Swapping side chains on a minibinder for a KOW domain-containing protein

The starting design is a 78-residue helical minibinder that rests its third and fourth helices, and the loop between them, against a KOW domain-containing protein from Heterotrichida. All structures and statements about binding here come from computation, with nothing measured at the bench.

Target sequence: MVRFIKPGRVVIVLSGRNAGKKAVVVKCYDEGSKDRPFAHCLVAGVKKAPLFITPKMHEKKQERRTRVGAFIKYVNYQHILPTRYVVSGDIDFKGVVTDEKMGSVKQRKELRKELRNMMTKKYTSQATVKKGEKAGSLHTKFLFSKLRF

Starting binder sequence: GEEEEELTPEEEEAYYELLRKFESEELAKEVVDLQKKTKSKKKFRIFIHAISTYPDPEEFEEEVKYSIKNFRKLLKSQ

This is the structural model for those sequences.
């Protein structure tokens, strides 16, 4: 059993179409499932990271720059690496993501839109914290940061 | 082929700082061995990014060893 892979953990995808992208573990299947008889998890990830914004930017520019591209996938534990970061206190994916919503192409498309909106909202609220107020979580900042390869 | 993107100065410093943190020839040799065996610079850089998030190798030794083991399994299955 791997305690490092748990709900809320930020991981980096090692292989496949989303290699190099960061994601958050939503649900773990340490013993596998009927359809996937191997250790795997459901992850919600950042396909396209948001860009920084300033208060001087026009609203339309801010909206375009903060839009987060999302993905949702089942991934084998062997195809991800955990990081130290955990976002379970900052972002709640349980209320949005269910196995039932992964059942069809239409449902997954709607789920990705919901994830995009949720993550965009979270980033925008973090990006507009006033000086002297509590800054956004370092864990969440890492999730939305862009890795270079 | 042409070279991929290079590490930024900050990323390169973190990479070498991580190697120095382990003060263990055994772990350092494993990382060097992984670098030599990895055909894709991108996959190796992903590995480095992940383990670089751990601030203290003594406290997070199990996490780093897990990541090494997992990455090595990936290389064997590819």
């Amino acid at each position: 059993m791997v305690r490092f892979i748990k709900p809320g953990r930020v991981v980096i995808v090692l292989s496949g179409r989303n290699a190099g992208k960061k994601a958050v573990v939503v649900k773990c299947y340490d013993e596998g499932s009927k359809d996937r008889p191997f250790a795997h998890c459901l992850v919600a990830g950042v396909k396209k990271a948001p860009l920084f914004i300033t208060p001087k930017m026009h609203e339309k520019k801010q909206e375009r720059r903060t839009r987060v591209g999302a993905f949702i996938k089942y991934v084998n534990y062997q195809h991800i690496l955990p990081t130290r970061y955990v976002v379970s206190g900052d972002i709640d994916f349980k209320g949005v993501v269910t196995d039932e919503k992964m059942g069809s192409v239409k449902q997954r498309k709607e789920l990705r839109k919901e994830l995009r909106n949720m993550m965009t909202k979270k980033y925008t609220s973090q990006a507009t914290v006033k000086k002297g107020e509590k800054a956004g979580s370092l864990h969440t900042k890492f999730l939305f940061s862009k890795l270079r390869f | 082929g042409e070279e991929e993107e290079e590490l930024t100065p900050e990323e390169e410093e973190a990479y070498y700082e991580l190697l120095r943190k382990f003060e263990s020839e055994e772990l350092a040799k494993e990382v060097v061995d992984l670098q030599k065996k990895t055909k894709s610079k991108k996959k190796f850089r992903i590995f480095i990014h992940a383990i670089s998030t751990y601030p203290d190798p003594e406290e997070f030794e199990e996490e780093v060893k897990y990541s090494i083991k997992n990455f090595r399994k990936l290389l064997k299955s590819q």

On helix 3, the binder's I46 sits among the target's I12, L14, A19 and G20, while F47 and A50 meet the target's L81 and H49 lies along its C-terminal tail. The binder's T53, Y54 and P55 cover target residues 82 to 85. Helix 4 runs from the target's R3 and F4 across to its L14. Every swap below is on the binder, and each design is compared with the current lead, initially the starting design.

The first design combines E5W, T53S and E63T, and predicted affinity is much lower. Binder position 5 is off the interface either way. S53 keeps threonine's hydrogen bond to the target's R84 backbone but loses its contacts with T83 and F142, plausibly for want of the methyl group. T63 only grazes the target's F4, which glutamate leaned against, so either swap could be costly.

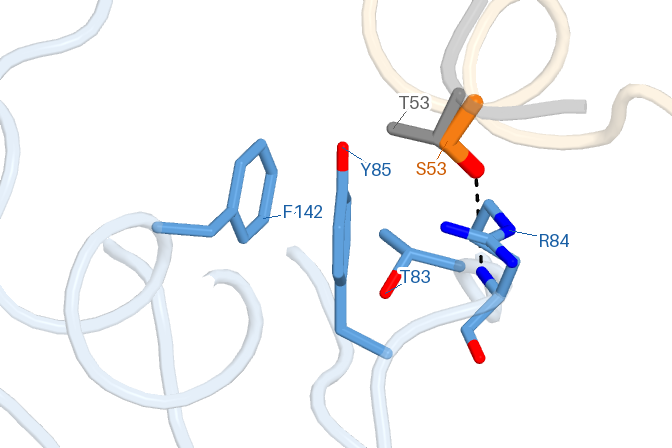
T53S beside the target's T83, R84, Y85 and F142, with the old side chain gray, the new one orange and target residues blue. Dashes in these pictures mark polar contacts in a single prediction; the text follows the consensus of the predictions, so the two can differ.

Next come T53M and Y54V, which also give much lower predicted affinity. No reliable complex emerges, so only the old contacts can guide us. Methionine cannot replace the threonine hydroxyl, and valine lacks tyrosine's reach to the target's P82 backbone and its broad face against T83 and R84.

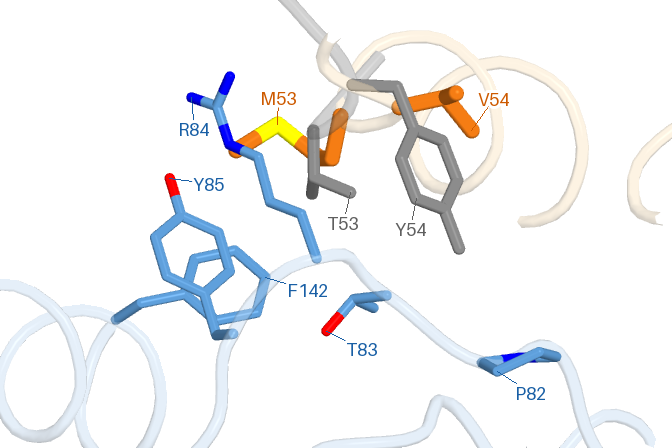
T53M and Y54V with the target's P82, T83, R84, Y85 and F142.

With Y54A and E63M, predicted affinity is lower. Alanine gives up the tyrosine's hydrogen bond and packing altogether. M63 spreads over the target's F4, P82 and T83, a reasonable setting for a flexible nonpolar chain, but that apparently does not make up for the missing ring.

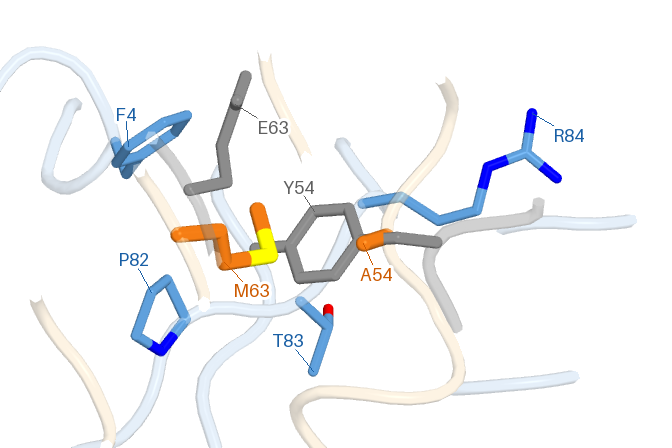
E63M and Y54A near the target's F4, P82, T83 and R84.

R45Y, F47L and E62Y together leave predicted affinity about the same, and the lead stays. Y45 drops arginine's contact with the target's F149, L47 still meets its L81, and Y62 trades a salt bridge to its R3 for a faint touch on F4. Unless the effects cancel, none of these original side chains seems essential.

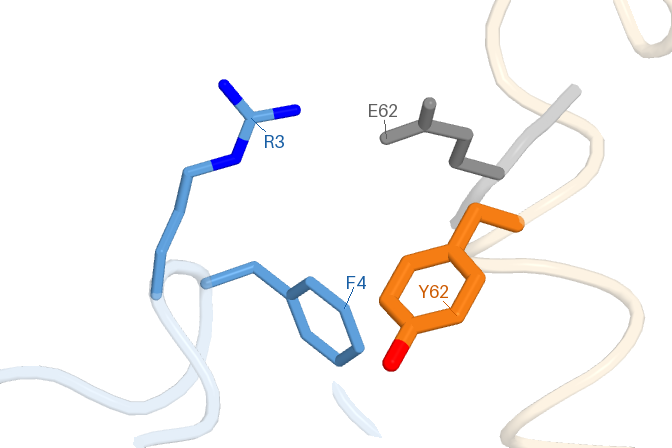
E62Y next to the target's R3 and F4.

Pairing T53V with E62Q makes predicted affinity much lower, and the binder is not placed with any certainty. Valine has threonine's shape but no hydroxyl to offer the target's R84 backbone. Glutamine removes the charge facing the target's R3, but the previous design tolerated losing that salt bridge, so I suspect position 53.

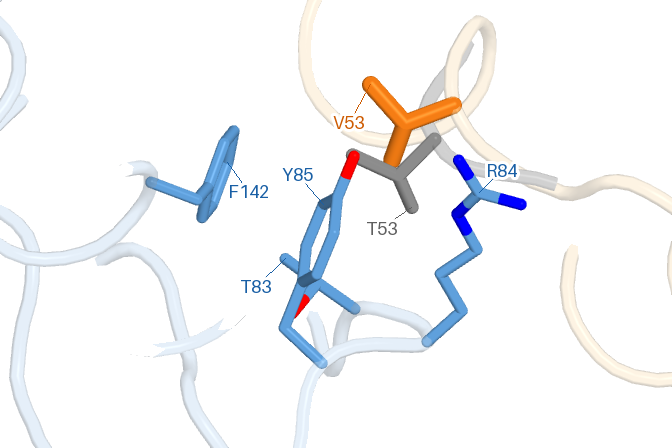
T53V among the target's T83, R84, Y85 and F142.

T53N with E62I likewise yields much lower predicted affinity and no trustworthy structure. Isoleucine again gives up the salt bridge. Asparagine can hydrogen bond, but it has a different reach and no methyl, so it may fit poorly where threonine met the target's Y85 and F142.

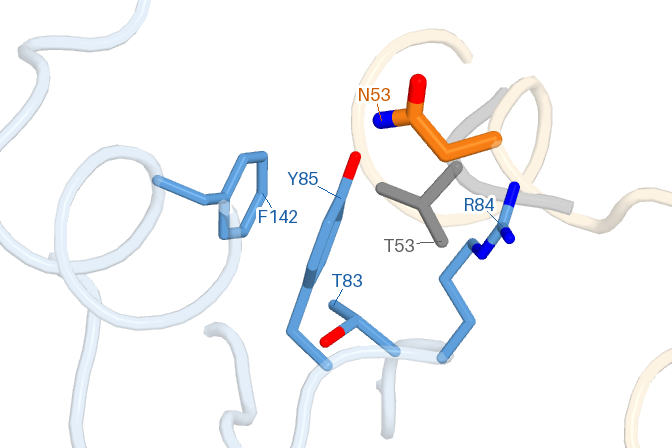
T53N with the target's T83, R84, Y85 and F142.

For K43W plus A50E, predicted affinity is much lower, with the binding mode unresolved. The binder's K43 only brushed the target's L14, whereas A50 lay against its L81. Glutamate there would push a larger, charged group onto a hydrophobic surface, though the bulky tryptophan could also interfere.

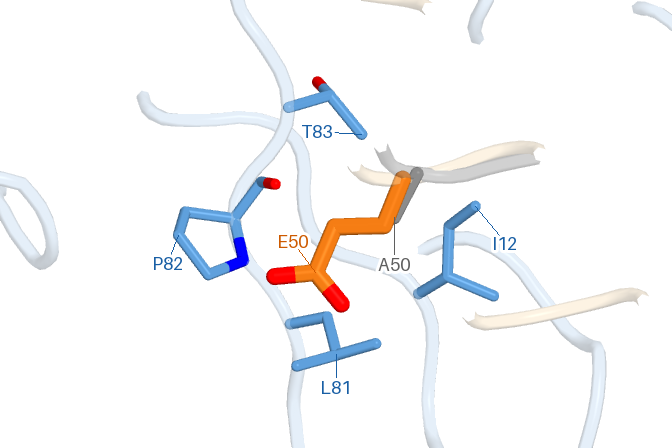
A50E, overlaid on the earlier design's pose, near the target's I12, L81, P82 and T83.

Y66F and N70D bring much lower predicted affinity and no dependable complex. Phenylalanine keeps the ring that covered the target's V2, F4 and P82. The binder's N70 hydrogen bonded to the backbone of target Y77 and I80, and aspartate cannot donate such bonds as an amide does, making it the likelier culprit.

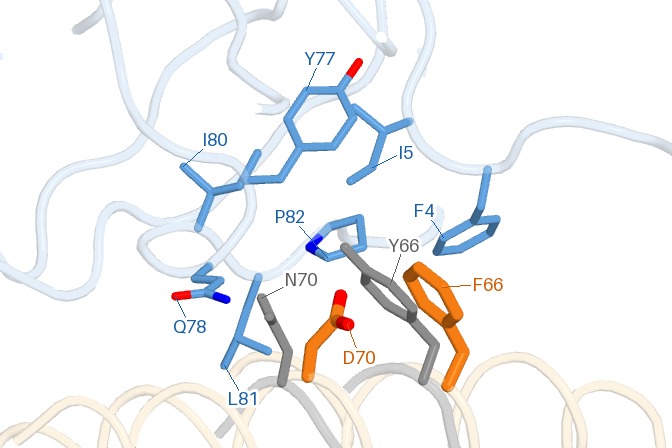
Y66F and N70D with the target's F4, Y77, Q78, I80 and P82.

The combination of P55A, E63M and L74Q has lower predicted affinity. Q74 keeps leucine's contact with the target's L14 and adds hydrogen bonds to S15, H79 and the Q78 backbone. M63 lies against the target's F4 and P82. However, A55 hardly reaches the target's R84, the binder's Y54 loses its packing there, and the R3 salt bridge goes. New hydrogen bonds must repay the cost of displacing water, and may not offset the looser loop.

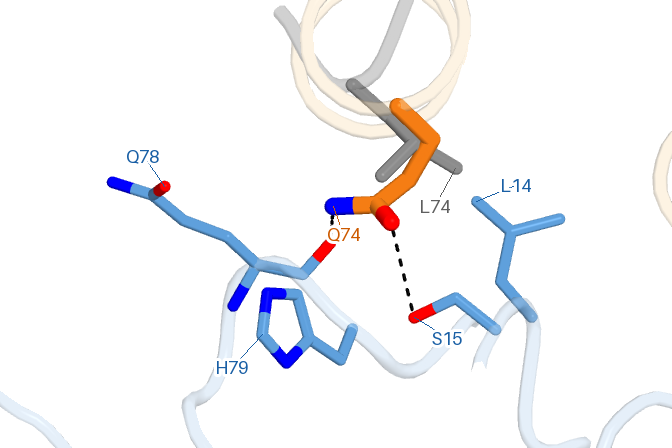
L74Q beside the target's L14, S15, Q78 and H79.

Swapping in E63R and K73R leaves predicted affinity much lower, without a credible bound arrangement. K73R is a conservative change at a residue that just skimmed the target's Q78. E63R reverses a charge beside the target's F4, and repulsion from nearby target arginines is one possible explanation.

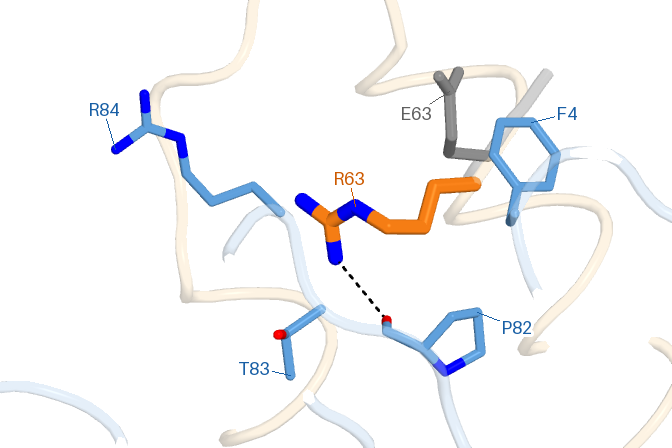
E63R near the target's F4, P82, T83 and R84.

Predicted affinity is also much lower for E11M with Y54L, and the complex is too uncertain to inspect. The binder's E11 had no consistent contact in the lead, which points toward position 54. Leucine is hydrophobic but has neither a flat ring nor a hydroxyl for the target's P82 backbone.

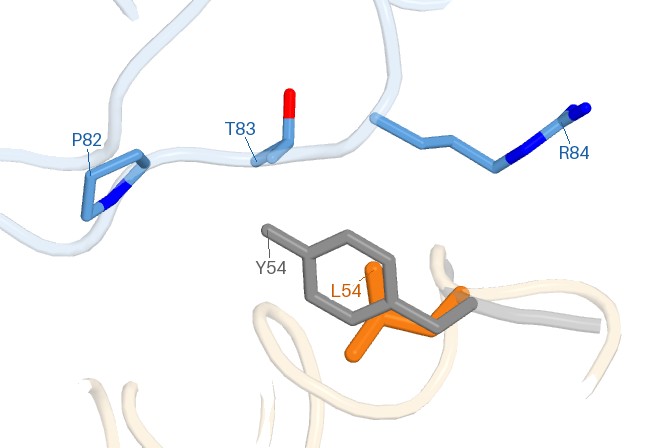
Y54L with the target's P82, T83 and R84.

P57M, S67L and L74F give higher predicted affinity, and this design becomes the current lead. Position 57 stays clear of the target. Where serine scarcely reached the target's L81 and P82, L67 now fills in against both. F74 retains the target's L14 and extends to S15 and H79. The binder's F71 also picks up target L81, and its Y54 gains a hydrogen bond to the T83 backbone. Fuller nonpolar packing probably outweighs the losses, which include the R3 salt bridge, though no swap can be credited alone.

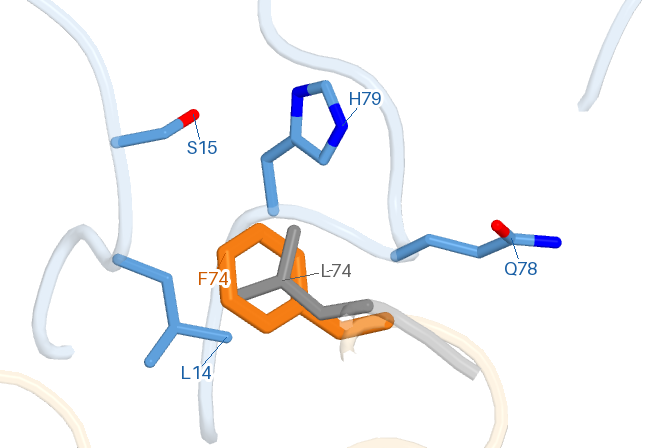
L74F against the target's L14, S15, Q78 and H79.

On this new lead, A14S and E63M result in much lower predicted affinity. Neither alanine nor serine at binder position 14 holds a contact here, and M63 meets the target's F4 as glutamate did. The binder's P55 slips off target R84 and its Y66 off I5, but such small shifts do not explain so large a drop.

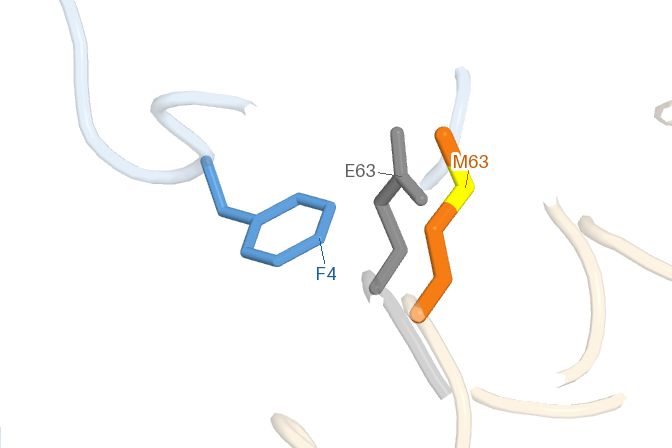
E63M beside the target's F4.

I46Y with Y54S sends predicted affinity much lower, and no convincing complex forms. The binder's I46 nestled among the target's I12, L14, G20 and F149, where tyrosine may be too large. Serine at 54 keeps a hydroxyl, but probably on too short a side chain to reach the target's P82 and T83 backbone.

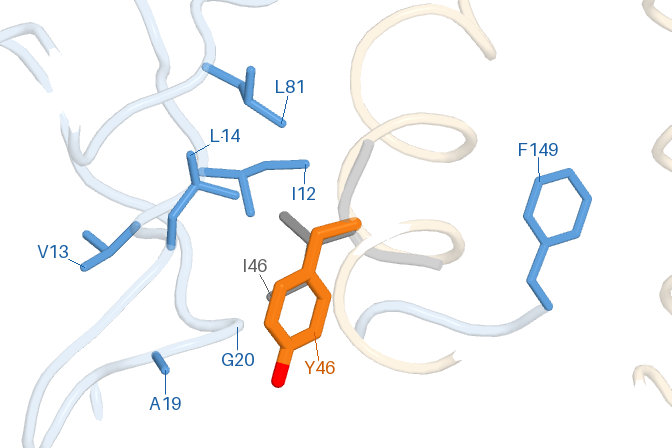
I46Y among the target's I12, L14, A19, G20, L81 and F149.

Y54A and N70K come out with much lower predicted affinity and an undetermined binding mode. Both remove side chains that hydrogen bonded to target backbone. Lysine can donate hydrogen bonds, but it is long and charged, an unlikely substitute for the compact amide beside the target's Y77 and I80.

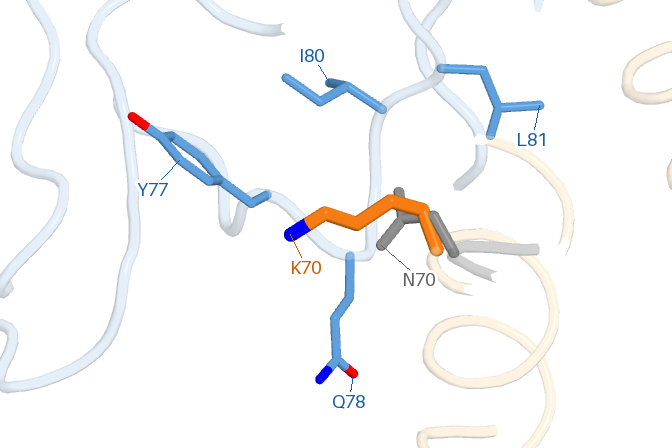
N70K, overlaid on the earlier design's pose, with the target's Y77, Q78, I80 and L81.

When Y54A is paired with F74N, predicted affinity is again much lower, with no reliable placement. Besides losing the loop tyrosine, the binder replaces the ring covering the target's L14, S15 and H79 with a small polar group. That likely weakens two separate patches at once.

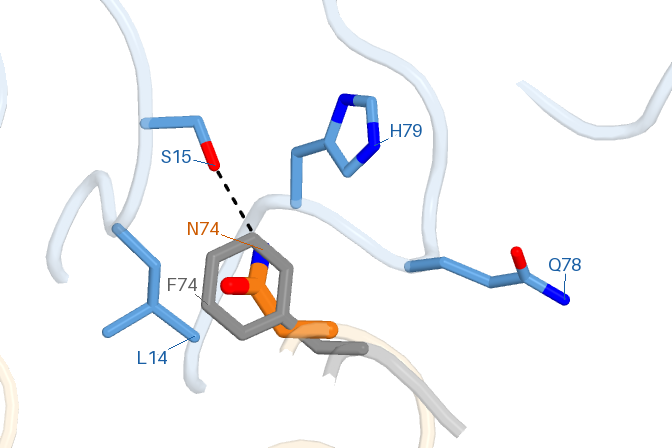
F74N near the target's L14, S15, Q78 and H79.

With H49E and E63M, predicted affinity is higher, and both swaps join the current lead. E49 keeps histidine's contacts with the target's L147, R148 and F149, including the hydrogen bond to the R148 backbone. It adds a contact with I12 and a hydrogen bond to the F149 backbone. Glutamate can accept hydrogen bonds from backbone NH groups, and its charge should suit a tail carrying K146 and R148. M63 simply keeps the contact with target F4. Since E63M also appears in designs with lower predicted affinity, H49E is the likelier source of the gain, though it is never tested alone.

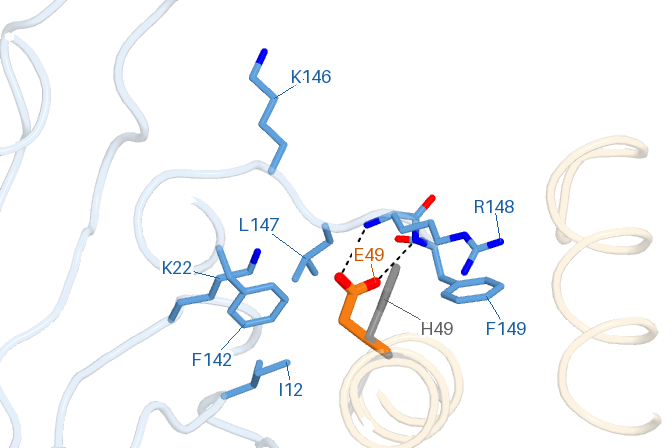
H49E with the target's I12, K22, L147, R148 and F149.

Adding I48M and T53S makes predicted affinity lower. M48 touches the target's F149 just as isoleucine did. S53 once more keeps the hydrogen bond to the target's R84 backbone while losing T83 and F142. The binder's E49 gains a salt bridge to target K22 but loses its bond to F149. The repeated loss of packing with serine suggests that threonine's methyl matters.

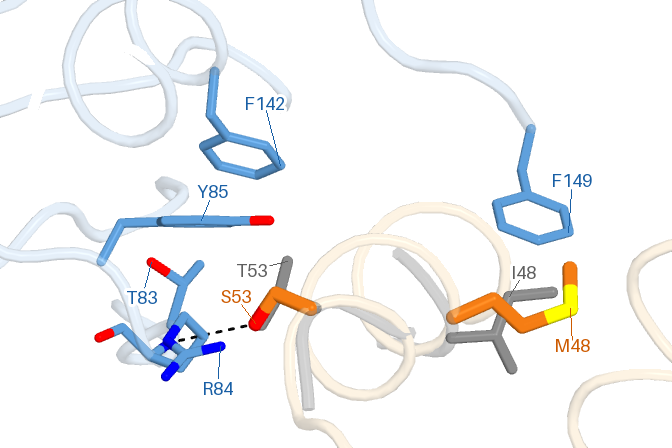
T53S and I48M with the target's T83, R84, Y85, F142 and F149.

F47D, E49T and E62D lead to much lower predicted affinity and no interpretable complex. D47 would put a charge where phenylalanine covered the target's L81, and T49 is uncharged and probably too short to reproduce glutamate's bonds to the target's tail. E62 only glanced off the target's F4, so shortening it probably matters least.

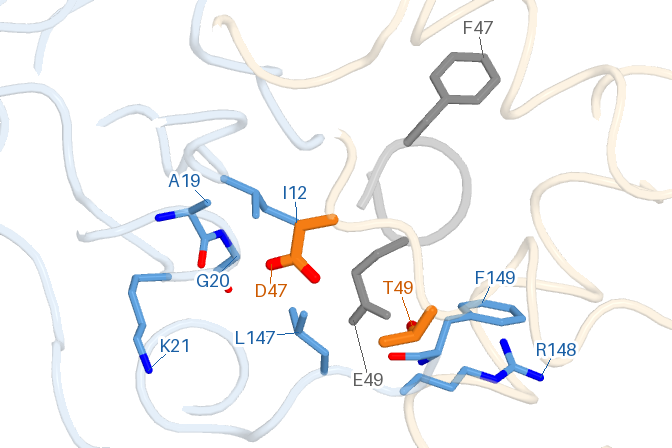
E49T and F47D, overlaid on the earlier design's pose, near the target's I12, A19, G20, L147, R148 and F149.

The best design overall carries H49E, P57M, E63M, S67L and L74F. Its predicted affinity is much higher than that of the start, and its interface is modelled with confidence.

Final binder sequence: GEEEEELTPEEEEAYYELLRKFESEELAKEVVDLQKKTKSKKKFRIFIEAISTYPDMEEFEEMVKYLIKNFRKFLKSQ

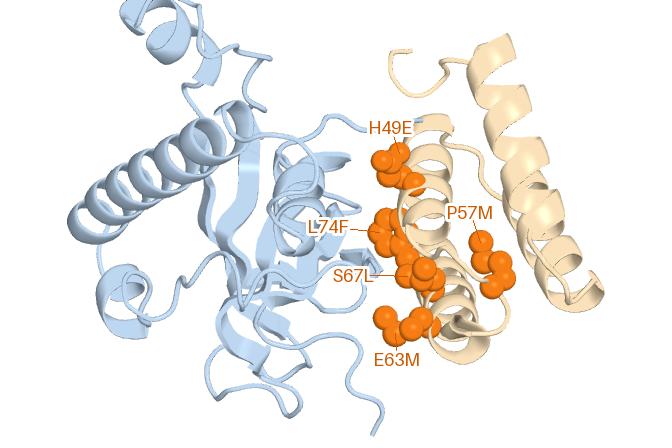
The final complex, with the target pale blue, the binder pale orange and side chains that differ from the start as orange spheres.

Since the swaps all come in groups, the preferences at individual positions are inferences. The predictions favor a binder that hydrogen bonds to the target's exposed backbone with well-fitted side chains: threonine at 53 for target R84, tyrosine at 54 for target residues 82 to 84, asparagine at 70 for target Y77 and I80, and glutamate at 49 for target R148 and F149. Every design that replaces the binder's T53, Y54 or N70 has lower predicted affinity, even with close chemical relatives.

Between those anchors, the predictions favor nonpolar side chains sized to the space: isoleucine at 46 for the target's I12 and L14, phenylalanine or leucine at 47 and alanine at 50 for its L81, leucine at 67 for its L81 and P82, and phenylalanine at 74 for its L14 and H79. The binder's Y66 and M63 cover the target's F4, although methionine's own benefit is unclear, and the salt bridge to target R3 appears dispensable. The predictions argue against charges facing the target's L81, extra bulk at binder position 46, arginine at 63, and giving up packing at 55 and 74 for smaller or more polar side chains.